The starting design is a helical minibinder of 65 residues that rests its first two helices against a translational machinery protein from the Bacteroidota/Chlorobiota group.

Starting design: HLSPEALDLIQFFARQYLRQGGSETIYEMFLRAVRAEGVSERELEEAKREFFRRYEELMEERRAQ

Target: MIAGKKMGIWLDHSSAHITIFEAEPAATQDLESTKINHSNDHGSSGNENITNNKDQSKQAEYYKKLAELIKNYDEVLLFGPTDAKLELCNVLKADHHFDNIKIDVLSTDKMTENQEHAFVAAHFSK

The two are predicted to dock like this:
């Protein structure tokens, strides 16, 4: 039930950083961020999240989790350095539940959390 | 005189601009990000010049590789 909200997701095959954007004409913007760890746990910790690097089913679970979050938004920007953003975009386009969601994809390299927030805000502040 | 925050945005967006082969979308996002920092029109024009100078430097670095 988050009509009118927009979401940016920086992702690679290991993790996703989610930034929620709500535009206000008067110049106040609320940015909320969430991180979803996928495979920073591959050799260290936090093993209960979706892990991918070797298993197609684990990779599909990672994308399915992201898709469930995306269902509640009107526009989504997917960005990041690897093919993960394109793979997720293909998953979303293959599913009619997402036909009414505008999805943009931009290739970027690794960036800081502050740069992620600035990038998402700049994209949606048209 | 540009703030450290504006200089960071210039470097960051110039790098993304190079990565996408000179994207107008990335350039327009850069302008919106710098404006959000509250810069004057003079500072915005300085930021535009610095962006392309930085982009040219990054292009030269890549060619040397």
């Amino acid at each position: 039930m988050i009509a009118g909200k927009k979401m940016g997701i920086w992702l690679d095959h290991s993790s996703a950083h989610i930034t929620i954007f709500e535009a206000e004409p008067a110049a106040t913007q609320d940015l909320e961020s969430t991180k979803i760890n996928h495979s920073n746990d591959h050799g260290s910790s936090g093993n209960e999240n979706i892990t991918n690097n070797k298993d197609q089913s684990k990779q599909a679970e990672y994308y399915k989790k992201l898709a469930e979050l995306i269902k509640n938004y009107d526009e989504v920007l997917l960005f990041g350095p690897t093919d993960a953003k394109l793979e997720l975009c293909n998953v979303l386009k293959a599913d009619h539940h997402f036909d009414n969601i505008k999805i943009d994809v931009l290739s970027t390299d690794k960036m800081t959390e502050n740069q992620e927030h600035a990038f998402v805000a700049a994209h949606f502040s048209k | 005189h540009l703030s450290p925050e504006a200089l960071d945005l210039i470097q960051f967006f110039a790098r993304q601009y190079l990565r996408q082969g000179g994207s107008e979308t990335i350039y327009e996002m850069f302008l919106r990000a710098v404006r959000a920092e509250g810069v004057s029109e003079r500072e915005l024009e300085e930021a535009k010049r610095e962006f392309f100078r930085r982009y040219e430097e990054l292009m030269e670095e890549r060619r040397a590789q």

On the binder's first helix, Phe12 and Phe13 meet the target's Phe119, Asp8 hydrogen-bonds to its Gln115, and Arg15, Gln16, Arg19 and Gln20 line its stretch from Ser107 to Asp109. On the second helix, Ile26 and Met29 also reach Phe119, while Arg32 lies near the target's C-terminus. Swaps always name binder residues, and any residue numbered above 65 is the target's. All structures and outcomes here are computed, so they describe the predicted quality of an interface that no experiment has tested.

What does Arg32→Asn do to the starting design? It is predicted to be very harmful. Arginine hydrogen-bonds to the backbone of the target's Ala122 and lies along Ser125 and Lys126. The mutant cannot be placed reliably, perhaps because asparagine is too short to span these residues.

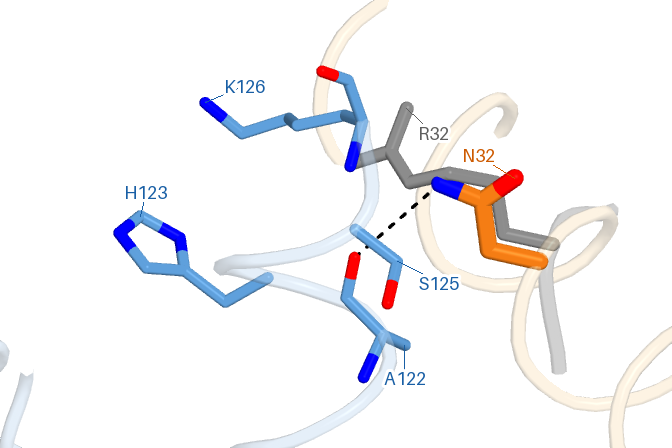
Arg32→Asn, with the old side chain gray, the new one orange, and the target's Ala122, His123, Ser125 and Lys126 blue. Dashes in these pictures mark polar contacts in a single prediction; some don't hold up in repeat predictions, and the text doesn't count them.

How does Asp8→Tyr/Gln16→Arg fare? The modelled interaction gets much weaker. The original residues hydrogen-bond to the target's Gln115 and Asp109, respectively, and no dependable arrangement emerges with their bulkier replacements. Either swap could be responsible.

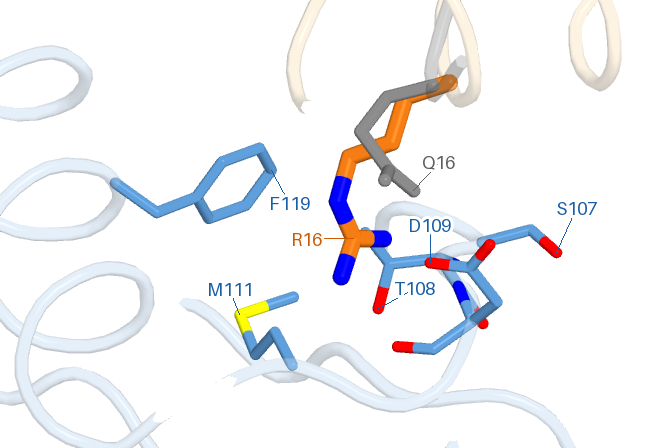
Gln16→Arg, overlaid on the earlier pose near the target's Thr108, Asp109 and Met111.

What about Asp8→Phe alone? It is computed to be strongly unfavorable. Phenylalanine cannot reproduce aspartate's hydrogen bond to the target's Gln115, and the binder's placement becomes uncertain. Together with the tyrosine mutant, this suggests that an aromatic ring suits the position poorly.

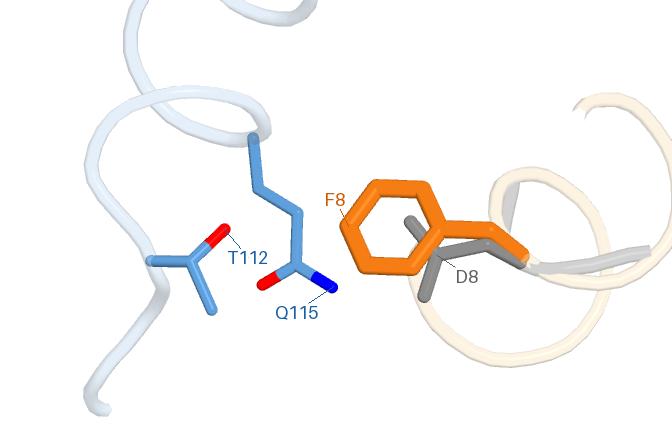
Asp8→Phe, overlaid on the earlier pose beside the target's Thr112 and Gln115.

What follows from Arg15→Ala? The swap is predicted to be deleterious. Alanine gives up the salt bridge to the target's Asp109, and the binder's Gln16 loses its hydrogen bonds to that residue too. Arg19 pairs with Asp109 instead, which apparently does not compensate.

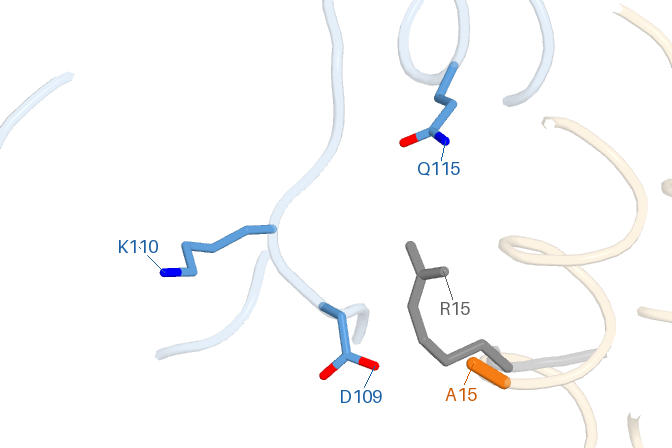
Arg15→Ala beside the target's Asp109, Lys110 and Gln115.

How does Leu9→Trp/Arg15→His/Gln16→Asn compare with the start? The modelled interaction gets weaker, and the binder sits differently. Leu9 only grazes the target's Ala118, whereas Trp9 lies against the target's Lys65 and Leu69. Positions 15 and 16 leave Asp109: His15 brushes the target's Glu48, and Asn16 hydrogen-bonds to the backbone of the target's Ile18. No single swap can be blamed for the move.

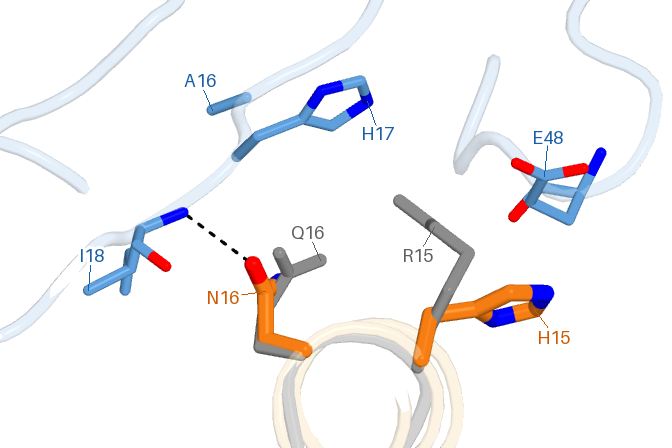
Gln16→Asn and Arg15→His near the target's Ile18 and Glu48, with the old binder overlaid on the new pose.

What is the effect of Gln20→Asn/Phe30→Met? The pair is predicted to be helpful, and this mutant becomes the running best. The shorter amide keeps the hydrogen bond to the backbone of the target's Ser107 and also nestles against that residue. Gln16 and Arg19 gain contacts nearby, although Asp8 loses its bond to Gln115. A closer fit may explain the gain, but Met30, which like Phe30 makes no lasting target contact, could contribute indirectly.

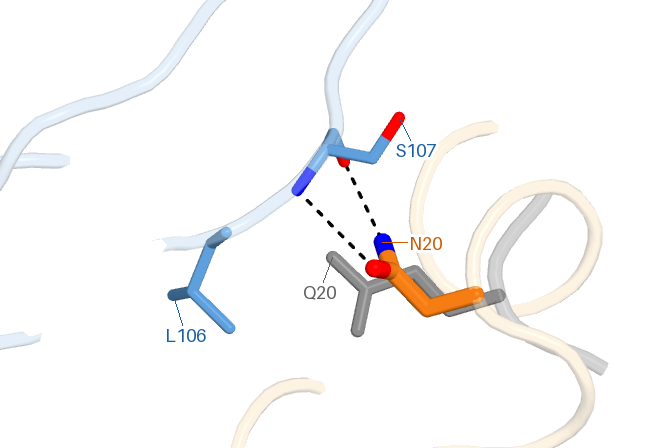
Gln20→Asn beside the target's Leu106 and Ser107.

On this new background, what does Thr25→Glu/Met29→Trp/Ala33→Trp do? It is predicted to be highly deleterious. Thr25 and Ala33 only skim the target, but Met29 fits among its Leu106, Phe119, Ala122 and His123. The mutant has no reliable placement, possibly because two tryptophans overcrowd this face of the second helix.

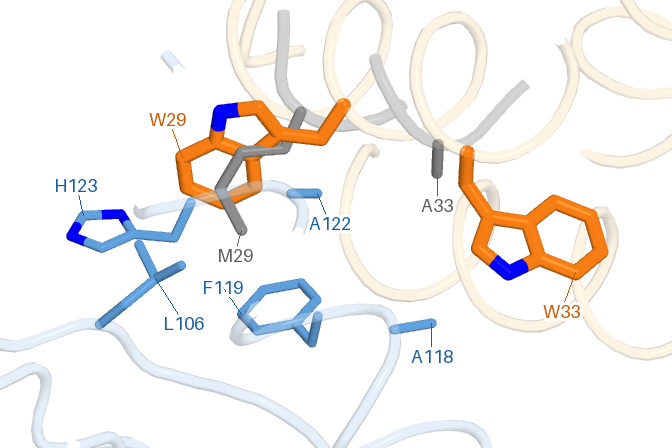
Met29→Trp and Ala33→Trp near the target's Leu106, Ala118, Phe119, Ala122 and His123.

How does Arg15→Ala/Thr25→Ser turn out? It is computed to be unfavorable. The salt bridge to the target's Asp109 again passes from position 15 to Arg19, and serine loses threonine's faint contact with Leu106. The earlier single mutant makes the missing arginine the likelier cause.

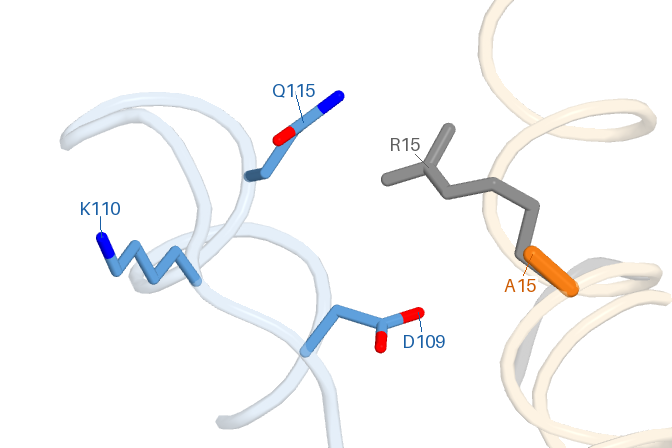
Arg15→Ala with the target's Asp109, Lys110 and Gln115.

And Thr25→Glu by itself? The modelled interaction gets stronger, so the swap joins the running best. Where threonine hardly reaches the target's Leu106, glutamate rests against it and hydrogen-bonds to His123, probably thanks to its greater length and carboxylate tip. This points to one or both tryptophans as the trouble in the earlier triple mutant.

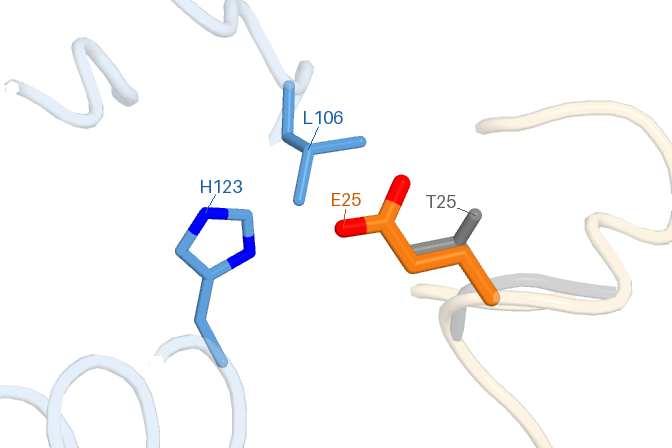
Thr25→Glu beside the target's Leu106 and His123.

What happens with Phe13→Tyr? It is predicted to be harmful. Both rings lie against the target's Phe119, and Arg19 gains a salt bridge to Asp109, so the contacts do not explain the result. The added hydroxyl may be costly in a nonpolar setting.

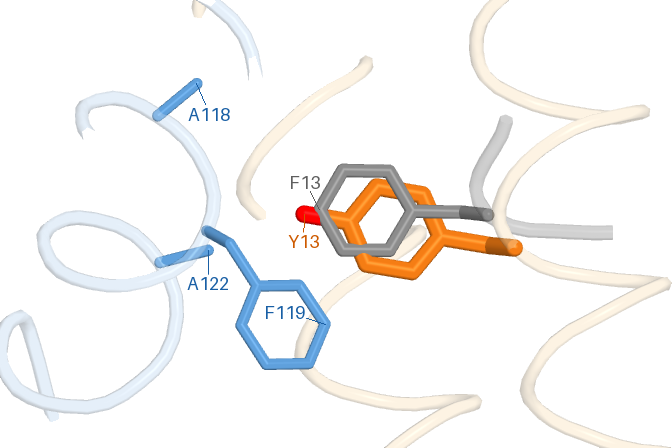
Phe13→Tyr near the target's Ala118, Phe119 and Ala122.

Where does Leu31→Val leave the design? The swap is predicted to be neutral and is not carried forward. Although the position is on the second helix, neither side chain keeps contact with the target.

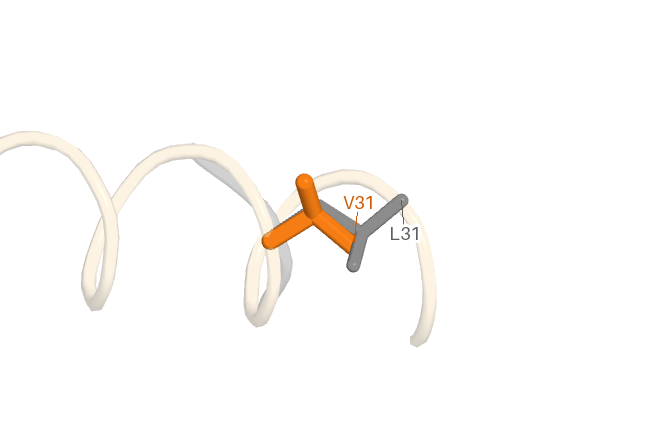
Leu31→Val, with no target residue close enough to be drawn.

What comes of Arg15→Asn/Ala33→Trp? The modelled interaction gets far weaker. Uncharged Asn15 cannot keep the salt bridge to the target's Asp109, which Arg19 takes up. Trp33 reaches Ala118, where alanine only grazes Ala122, but the binder's Ile26 loses contact with Leu106. Lost charge and added bulk may both contribute.

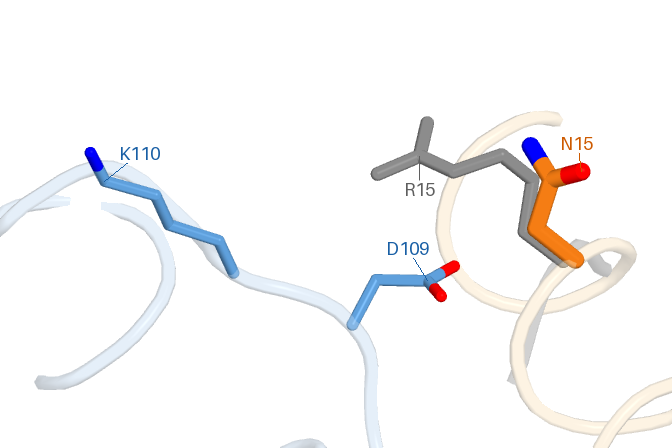
Arg15→Asn beside the target's Asp109 and Lys110.

How does the design respond to Phe12→Val/Phe13→Ala/Met29→Leu? The combination is computed to be very unfavorable. All three original residues touch the target's Phe119, and the mutant finds no trustworthy placement. Removing two rings while reshaping position 29 probably leaves this hydrophobic patch poorly covered.

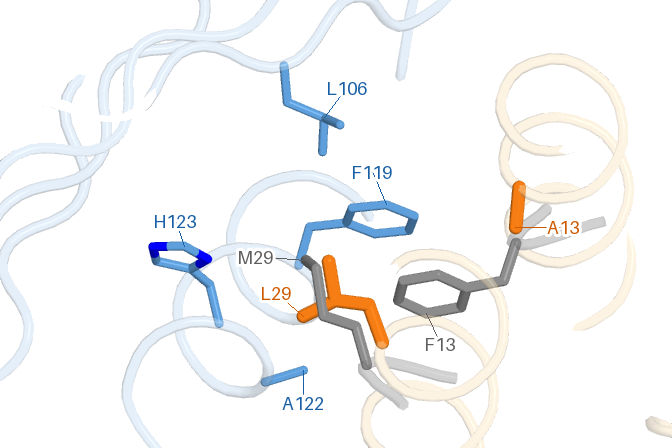
Met29→Leu and Phe13→Ala near the target's Leu106, Phe119, Ala122 and His123.

What does Phe12→Leu/Glu50→Leu/Glu56→Arg do? It is predicted to be beneficial and becomes the running best. Leu12 keeps phenylalanine's contacts with the target's Met111 and Gln115 but lets go of Phe119. Meanwhile Asp8 regains its bond to Gln115, and Gln16 settles against Met111. Leucine may let its neighbors fit better, though the two swaps on the third helix, which make no lasting target contact, could act through the binder's fold or charge.

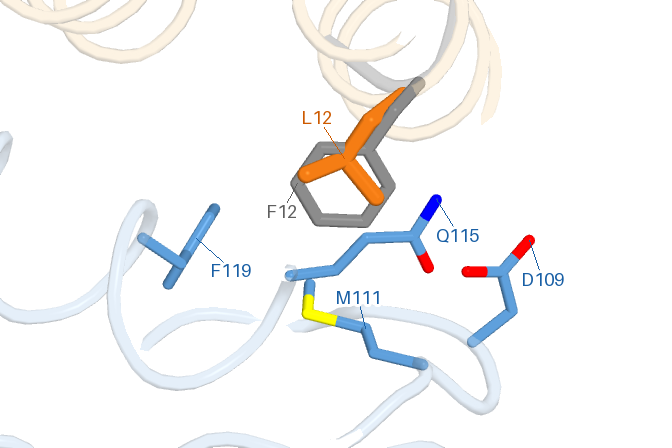
Phe12→Leu among the target's Asp109, Met111, Gln115 and Phe119.

What is the result of Arg19→Leu/Arg32→Asp? It is predicted to be very harmful. Leu19 touches the target's Thr108 and Asp109 but forfeits hydrogen bonds to Ser107 and the backbones of Pro81 and Thr108. Asp32 touches Ala122 without bonding to it and no longer reaches Ser125 or Lys126. Losing two long hydrogen-bond donors seems to outweigh a new salt bridge between the binder's Glu25 and Lys126.

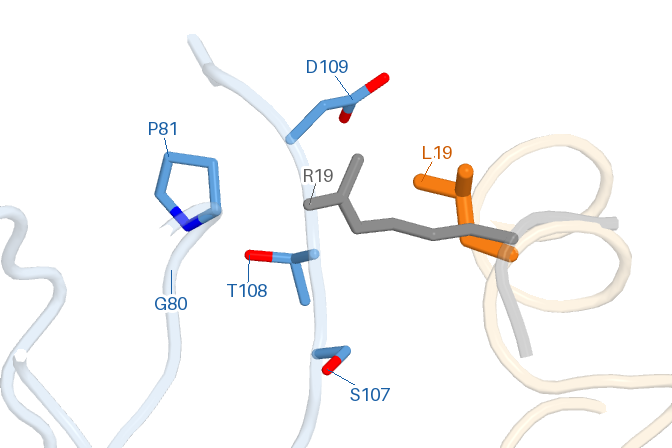
Arg19→Leu near the target's Pro81, Ser107, Thr108 and Asp109.

How does Phe13→Tyr/Asn20→Asp compare with the running best? The modelled interaction gets much weaker. Tyr13 still meets the target's Phe119, but Asp20 loses the bond to the Ser107 backbone, plausibly because it lacks an amide donor. Gln16 shifts its hydrogen bonding from Asp109 to Ser107, and Asp8 loses its bond to Gln115. Since tyrosine alone is already predicted to be harmful, aspartate need not account for the whole drop.

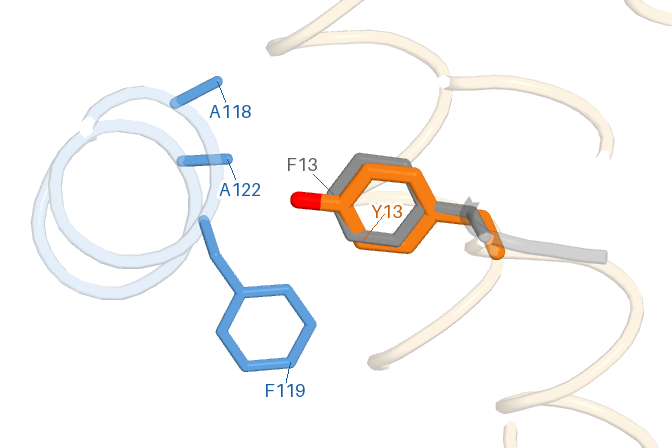
Phe13→Tyr with the target's Ala118, Phe119 and Ala122.

What about Gln16→Trp/Glu25→Leu/Arg32→Thr? It is computed to be strongly unfavorable. Trp16 reaches the target's Phe119 and still bonds to the Asp109 side chain, but no longer to its backbone. Leu25 lies against Leu106, His123 and Lys126, where Glu25 by now makes only light contact. Thr32 loses the bond to the Ala122 backbone, while Asp8 loses its bond to Gln115 and Leu12 its contact with Met111. The extra nonpolar contact apparently cannot replace what is lost.

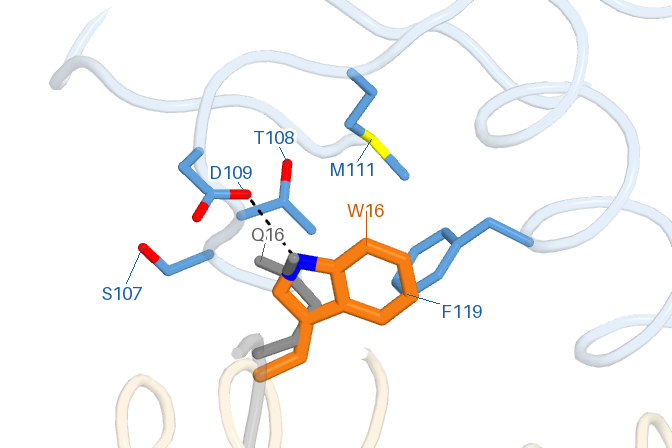
Gln16→Trp near the target's Thr108, Asp109, Met111 and Phe119.

The best design overall carries Phe12→Leu/Gln20→Asn/Thr25→Glu/Phe30→Met/Glu50→Leu/Glu56→Arg. Its modelled interaction is much stronger than that of the start, and its interface is predicted with confidence.

Final design: HLSPEALDLIQLFARQYLRNGGSEEIYEMMLRAVRAEGVSERELEEAKRLFFRRYRELMEERRAQ

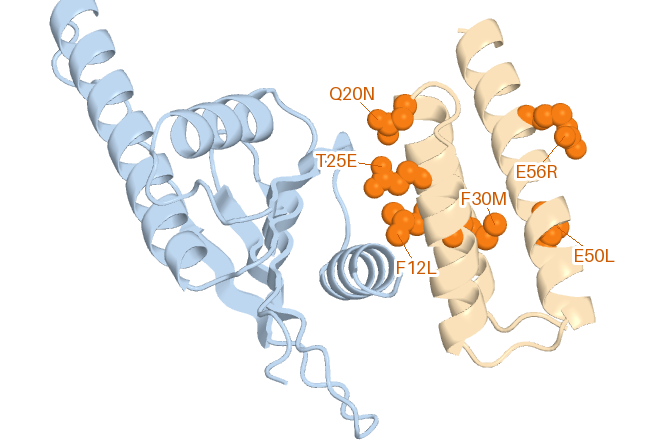
The final complex, with the target pale blue, the binder pale orange, and side chains that differ from the start as orange spheres.

Against this target, the predictions favor a hydrophobic center bordered by well-placed polar groups. The binder's Phe13, Ile26 and Met29 cover the target's Phe119, and leucine suffices at position 12 beside Met111. Along the target's Ser107 to Asp109, they favor a positive charge at binder position 15, amides at 16 and 20, and an arginine at 19 that can bond to exposed backbone. At the edges, they favor Asp8 facing Gln115, glutamate at 25 near Leu106 and His123, and the long Arg32 reaching the Ala122 backbone.

The predictions argue against an aromatic ring at binder position 8, a hydroxyl on the ring at 13, and shortening the interface arginines. With less certainty, because these swaps come only in combinations, they also disfavor tryptophans at 16, 29 or 33, an acid at 20, and small side chains at both 12 and 13. Added bulk that comes at the cost of hydrogen bonds to the target's backbone is expected to be a poor trade.